Target: Cysteine-rich CPCC domain-containing protein, from Streptomyces

Target sequence: MTFMAVRGSAEDGPYRCPCCGFVTLSERGAFEICNVCFWEDDGQDEHDASDVHGGPNHDLSLRQARQNFESIGACSEYCAQFVRDPLPEEHPDRSERYGTGTLYSWP

Starting minibinder sequence: SLRERIERIYEEFRGRLAPSFLREIEKLLEEALEKDMTQREFRKSARRIFGDDADHDLHLFLKLVIRAIQEDRRAR

Structure prediction before any mutation:
């Protein structure tokens, strides 16, 4: 069984959250929680956006989380009261720089 | 401080958490502060103690504590 995940080190960061798109992550694939949308970054991205992994985001696929963020401003309704608006430096067009990470297979 | 923030989260949630979990939660939180756990270490300990089947309120509580830990680490 092959699990693909995006990884990115802090040295090459910061990184955009795959759910909300704001530059909120210091690493990729390190289970960091995005402060803007509350998505927990297990390394999911475009390659598995429609999949439900059952990990830290439970029954939530990245695709569903993105739709939730667009609709209610959080990756799920359970998190909505704990999120915040992005800071100015978290906007990708205002960020000094940000990385993209590298897709790896994980055993 | 991280302790004050974690205590505030716990006080907000303790009425929503199963009473049978409260002793283990308090033990975990104190250990996390004493050992200066990273969010990865906290996550591993929580999974060992509560398993993967934590109810919704416990899961959300643990996630809020993890966020507090990661924010504290970023501020260093």
């Amino acid at each position: 069984m092959t699990f693909m995940a995006v990884r990115g080190s802090a040295e090459d960061g910061p990184y955009r959250c795959p759910c909300c798109g704001f530059v909120t992550l210091s690493e990729r694939g390190a289970f960091e929680i995005c402060n803007v949308c509350f998505w927990e970054d297990d390394g999911q991205d475009e390659h598995d956006a429609s999949d439900v992994h059952g990990g830290p985001n439970h029954d939530l696929s990245l695709r569903q989380a993105r739709q939730n963020f667009e609709s209610i401003g959080a990756c799920s309704e359970y998190c909505a009261q704990f999120v915040r608006d992005p800071l100015p430096e978290e906007h990708p067009d205002r960020s000094e720089r940000y990385g993209t990470g590298t897709l790896y297979s994980w055993p | 401080s991280l302790r004050e923030r974690i205590e505030r989260i716990y006080e907000e949630f303790r009425g929503r958490l199963a009473p049978s979990f409260l002793r283990e939660i308090e033990k975990l939180l104190e250990e996390a502060l004493e050992k200066d756990m990273t969010q990865r270490e906290f996550r591993k300990s929580a999974r060992r103690i509560f398993g993967d089947d934590a109810d919704h309120d416990l899961h959300l509580f643990l996630k809020l504590v993890i966020r507090a830990i990661q924010e504290d680490r970023r501020a260093r």

All structures and effects were computed, not measured by experiment.

## Design 1: position 60

Changing binder leucine 60 to proline gave a design that underperformed the starting parent sequence in silico. Leu60, in helix 4, had rested against target Phe82, whereas the proline variant could not be placed reliably on the target. Proline lacks a backbone amide hydrogen and may have distorted the helix.

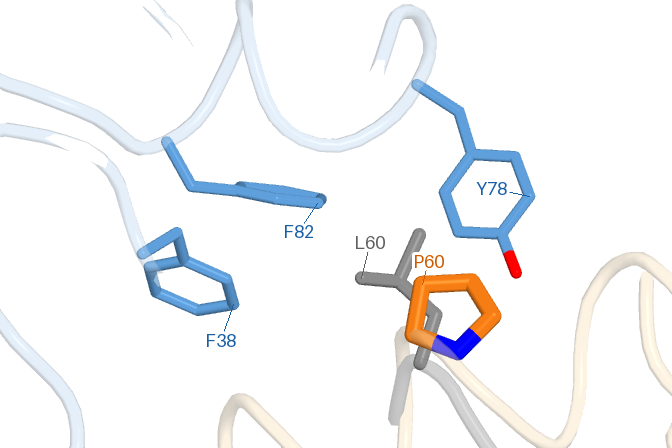
Leucine 60 to proline, with the old side chain in gray, the new one in orange, and target Phe38, Tyr78 and Phe82 in blue. Only one of the repeated predictions is pictured each time, with dashes for its possible hydrogen bonds; some don't hold up in repeat predictions, and the text doesn't count them.

## Design 2: position 20

Serine 20 to arginine made no clear difference and was not kept. Neither side chain made lasting contact with the target from helix 2, which probably explained the tolerance, although binder Gln70 lost its contact with target Glu32.

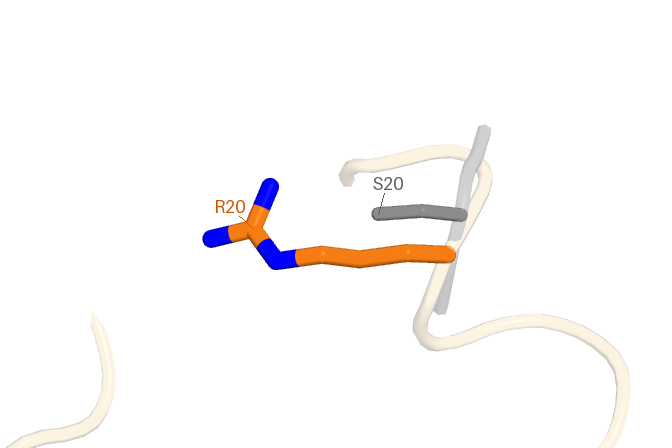
Serine 20 to arginine, with no target residue near enough to be shown.

## Design 3: position 63

With lysine 63 edited to glutamate, the binder underperformed the parent sequence. The helix 4 lysine had lain against target Ile33, Phe38 and Glu40 and hydrogen-bonded to the Phe38 backbone. The variant had no dependable binding geometry, perhaps because glutamate could not donate that bond and brought a negative charge toward Glu40.

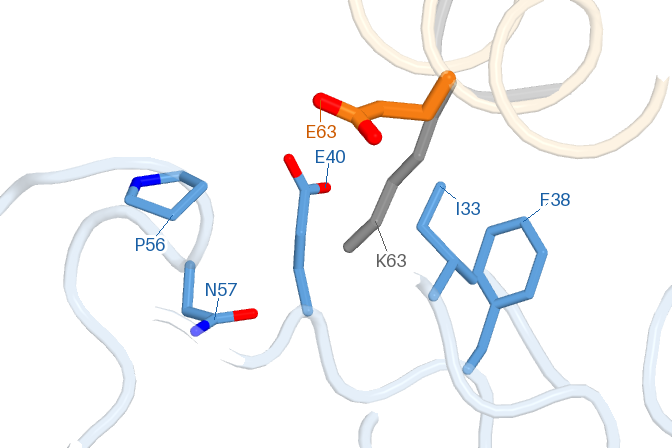
Lysine 63 to glutamate, overlaid on the earlier pose beside target Ile33, Phe38 and Glu40.

## Design 4: position 40

Arginine 40 to lysine performed on a par with the parent sequence, which was retained. In helix 3, the arginine had only grazed target Ala30, while the lysine formed a salt bridge with target Glu27. Competition from water often leaves such ion pairs worth little, as may have happened here.

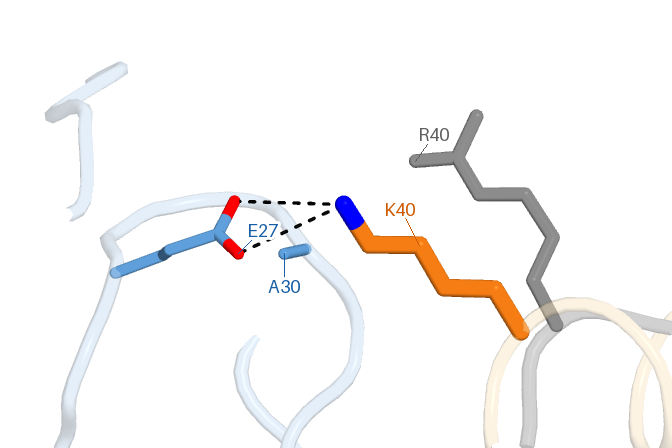
Arginine 40 to lysine, with target Glu27 and Ala30.

## Design 5: position 60

Leucine 60 to asparagine underperformed in silico. Where leucine had met target Phe82, the polar replacement left the whole docking arrangement uncertain. Together with the proline result, this suggested a need for a hydrophobic residue compatible with a helix.

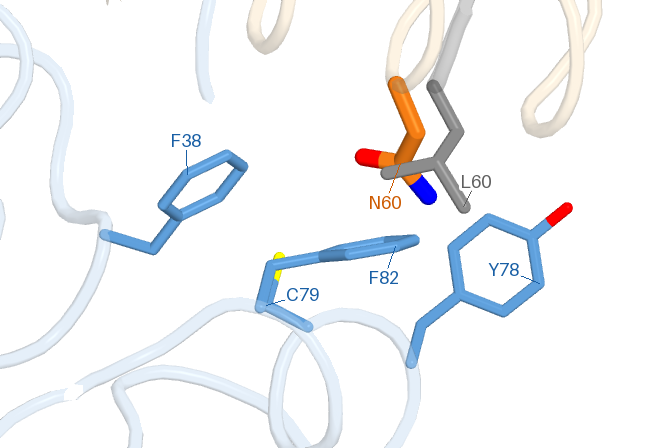
Leucine 60 to asparagine, near target Phe38, Tyr78, Cys79 and Phe82.

## Design 6: position 71

Editing glutamate 71 to aspartate produced a design that outperformed the parent sequence and replaced it. Both acids hydrogen-bonded from helix 4 to target Asn35, so the contacts did not explain the gain. The shorter side chain may have given up less freedom on binding.

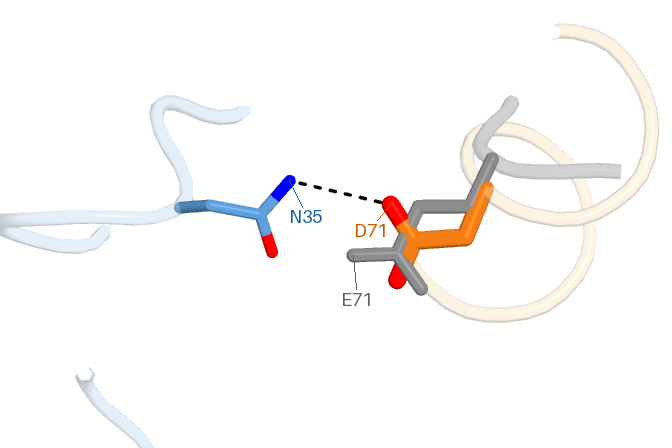
Glutamate 71 to aspartate, beside target Asn35.

## Design 7: position 63

Lysine 63 to tyrosine underperformed the new parent sequence by a wide margin. Lysine had contacted target Ile33 and Phe38 and bonded to the Phe38 backbone, but no trustworthy pose emerged with tyrosine. Since an acid and an aromatic had both fared poorly, the site appeared to favor a slender, flexible chain ending in a positive hydrogen-bond donor.

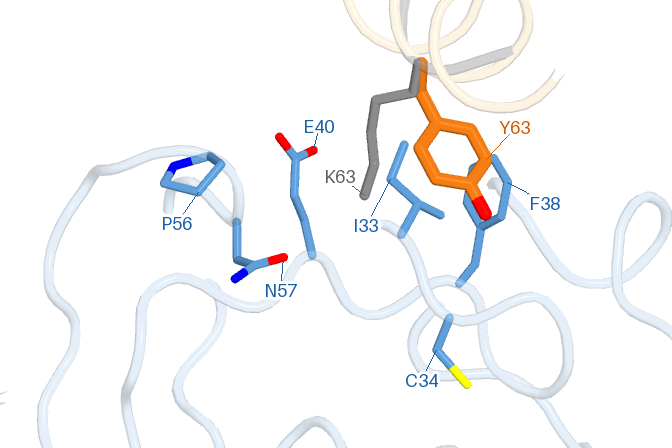
Lysine 63 to tyrosine, superimposed on the earlier pose among target Ile33, Phe38, Glu40 and Asn57.

## Design 8: position 66

Isoleucine 66 to valine greatly outperformed the parent sequence in silico and was carried forward. This helix 4 position kept its contact with target Ile33 and added target Glu40. In helix 3, binder Gln39 and Arg40 came against target Phe31, and Arg40 hydrogen-bonded to the backbone of target Gly29.

In exchange, binder Phe13 and Arg67 stopped packing against target Phe82, and binder Arg43 lost its bond to the target Phe31 backbone. Removing one carbon may have let the binder settle into a better fit around target Phe31 and Ile33.

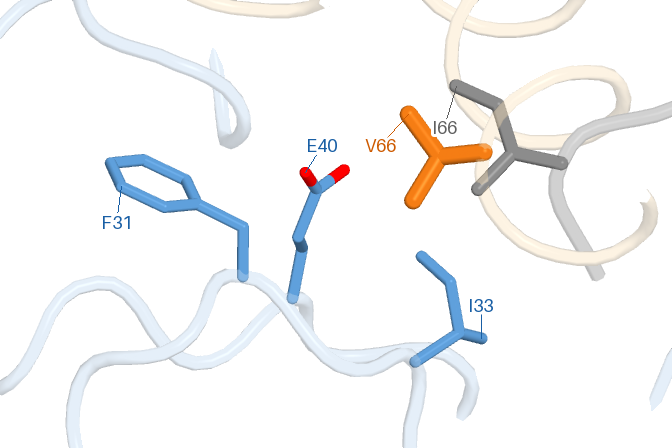
Isoleucine 66 to valine, with target Phe31, Ile33 and Glu40.

## Design 9: position 67

After the edit of arginine 67 to glutamate, the design underperformed its parent sequence. From helix 4, arginine had spanned target Ile33 and Phe38 and hydrogen-bonded to the target Phe82 backbone. Glutamate retained only Phe38, probably for lack of reach and a donor group. Binder Lys63 also lost its packing with target Asn57.

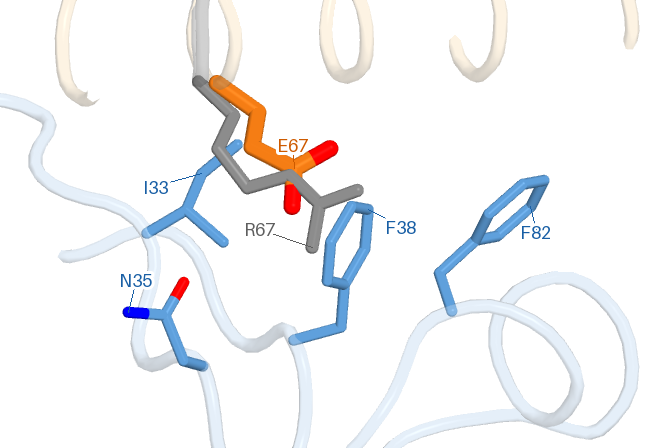
Arginine 67 to glutamate, among target Ile33, Asn35, Phe38 and Phe82.

## Design 10: position 64

Leucine 64 to proline roughly matched the parent sequence and was set aside. Leucine, in helix 4, had touched target Phe38 and Phe82, while proline touched only Phe82. The binder also took a different pose, so the result did not show that the original arrangement tolerated proline.

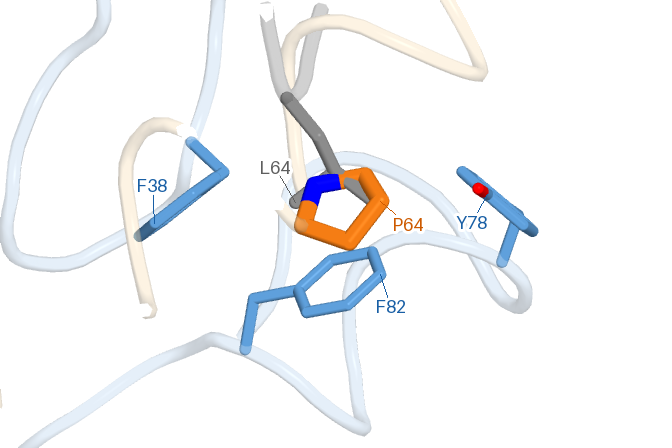
Leucine 64 to proline, near target Phe38, Tyr78 and Phe82.

## Design 11: position 56

Histidine 56 to isoleucine left performance essentially unchanged, and the parent sequence stood. This helix 4 position stayed against target Tyr78 but gave up target His58. Binder His59 moved its hydrogen bond from target His58 to the target Pro56 backbone, binder Gln39 gained one to the target Ala30 backbone, and binder Lys63 lost packing with target Asn57. These shifts may have cancelled out.

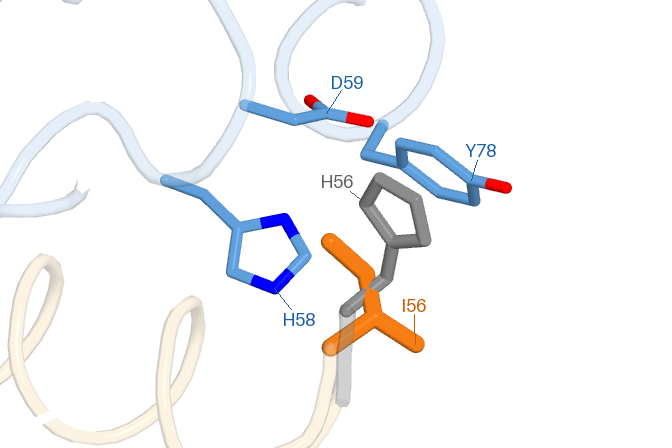
Histidine 56 to isoleucine, with target His58, Asp59 and Tyr78.

## Design 12: position 74

The design carrying arginine 74 to asparagine underperformed in silico. Near the end of helix 4, arginine had formed a salt bridge with target Glu32, while the short, neutral asparagine found no stable partner. A new hydrogen bond from binder His56 to target Asp59 apparently did not compensate.

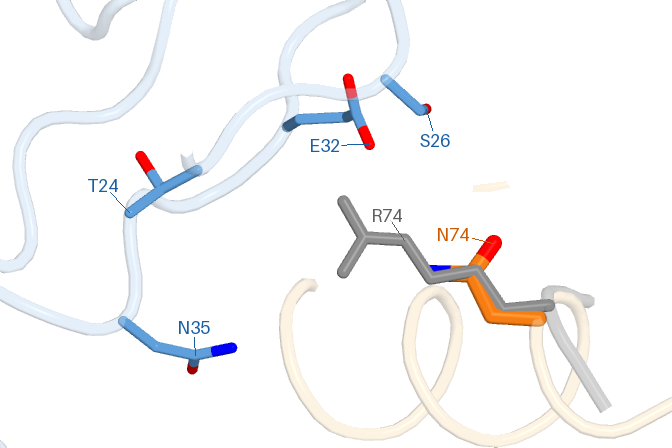
Arginine 74 to asparagine, near target Thr24, Ser26, Glu32 and Asn35.

## Design 13: position 59

Histidine 59 to asparagine outperformed the parent sequence and was adopted. The helix 4 residue still leaned on target His58, but its hydrogen bond switched from His58 to the backbone of target Pro56. Binder Arg43 also gained packing with target Glu40. The compact amide may have fitted this target loop better than the ring did.

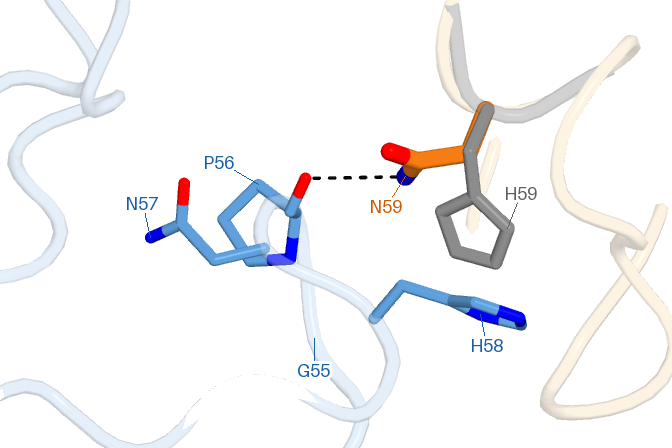
Histidine 59 to asparagine, beside target Gly55, Pro56, Asn57 and His58.

## Design 14: position 60

With leucine 60 changed to isoleucine, the design ran level with the parent sequence, so leucine stayed. Isoleucine preserved the contact with target Phe82 and added target Tyr78, while binder Arg67 gained a hydrogen bond to target Asn35. The additions brought no clear benefit, but the tolerance supported a preference for aliphatic side chains that suit a helix.

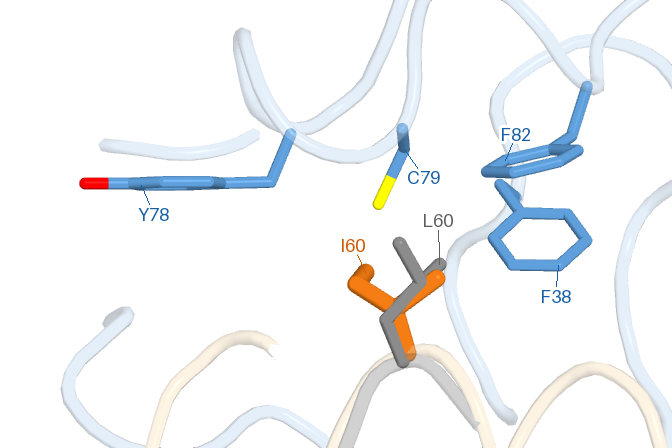
Leucine 60 to isoleucine, with target Phe38, Tyr78, Cys79 and Phe82.

## Design 15: position 47

Arginine 47 to glutamate outperformed in silico and became part of the parent sequence. Arginine had made no persistent target contact from helix 3, and glutamate only brushed target Gly55 and Pro56. Binder Gln39 traded packing with target Phe31 for a bond to the target Ala30 backbone, and binder Arg43 lost packing with target Glu40. The contacts offered no clear explanation, though glutamate may have eased repulsion within this strongly basic helix.

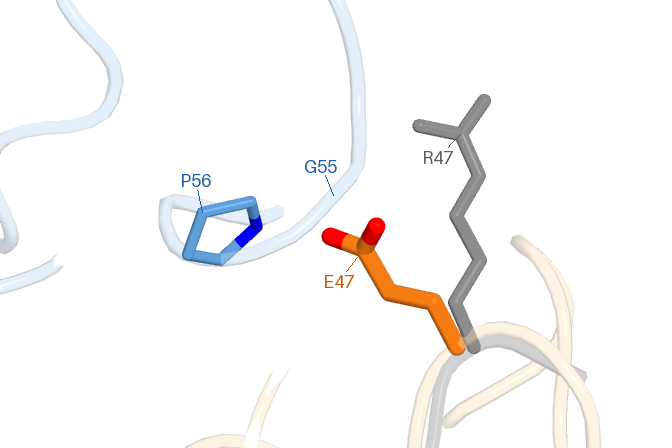
Arginine 47 to glutamate, near target Gly55 and Pro56.

## Design 16: position 64

Leucine 64 to asparagine was about neutral and was not carried forward. As with proline, contact with target Phe38 disappeared and target Phe82 remained. Binder Leu60 also picked up target Cys79. Position 64 seemed less dependent on a hydrophobic side chain than position 60.

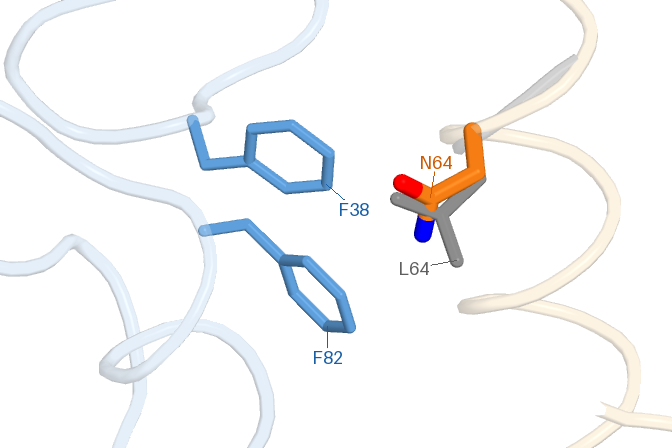
Leucine 64 to asparagine, beside target Phe38 and Phe82.

## Design 17: position 66

When valine 66 was edited to tryptophan, the binder severely underperformed the parent sequence. Tryptophan kept contact with target Ile33 but lost target Glu40. Binder Arg67 came away from target Ile33, and binder Gln39 lost its bond to target Ala30. The order of valine, isoleucine and then tryptophan suggested that space here was limited.

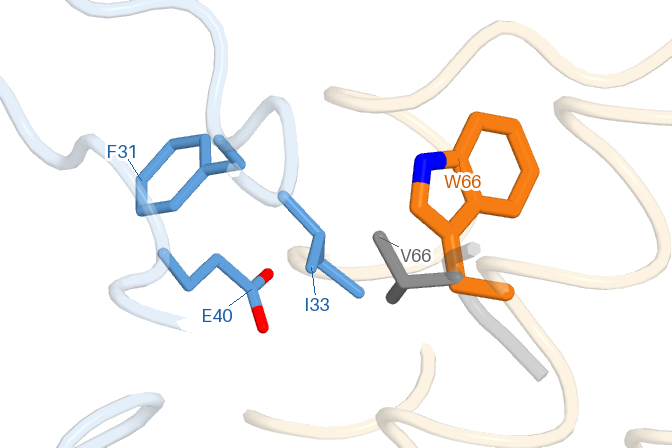
Valine 66 to tryptophan, with target Phe31, Ile33 and Glu40.

## Final sequence and target preferences

Design 15 was the best overall, combining glutamate 71 to aspartate, isoleucine 66 to valine, histidine 59 to asparagine and arginine 47 to glutamate. It far outperformed the start in silico, and its interface was predicted with confidence.

Final sequence: SLRERIERIYEEFRGRLAPSFLREIEKLLEEALEKDMTQREFRKSAERIFGDDADHDLNLFLKLVVRAIQDDRRAR

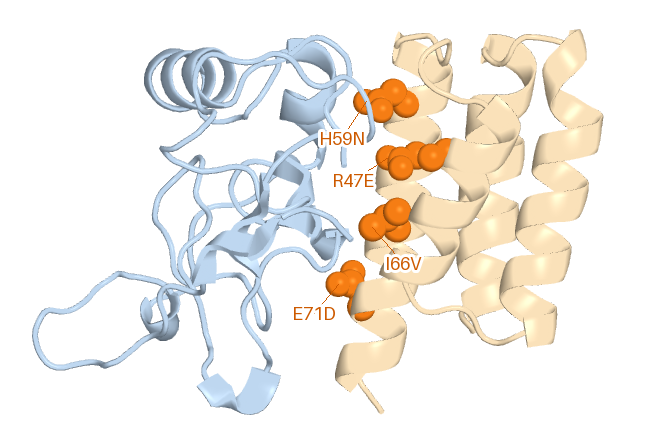
The final complex, with the target in pale blue, the binder in pale orange and side chains that differ from the start as orange spheres.

Binder helix 4 carried most of the modelled interface. The predictions favored leucine or isoleucine at 60 against target Phe82, and a small valine at 66 against target Ile33 and Glu40. They also favored long, positive side chains at three binder sites: Lys63 and Arg67 bonded to the target backbone at Phe38 and Phe82, respectively, and Arg74 paired with target Glu32. A compact amide at 59 suited the target Pro56 backbone.

Binder Asp71 and Glu47 were preferred for less certain reasons, as neither held a steady contact in the final model. Binder Gln39, Arg40 and Arg43 engaged the region around target Phe31, and binder Gln70 bonded to the target Ile33 backbone, but of these only Arg40 was varied. Binder positions 20, 40, 56 and 64 tolerated the edits tried, although proline at 64 changed the pose. The predictions argued against proline or asparagine at 60, glutamate or tyrosine at 63, bulk at 66, charge reversal at 67 and a short, neutral side chain at 74.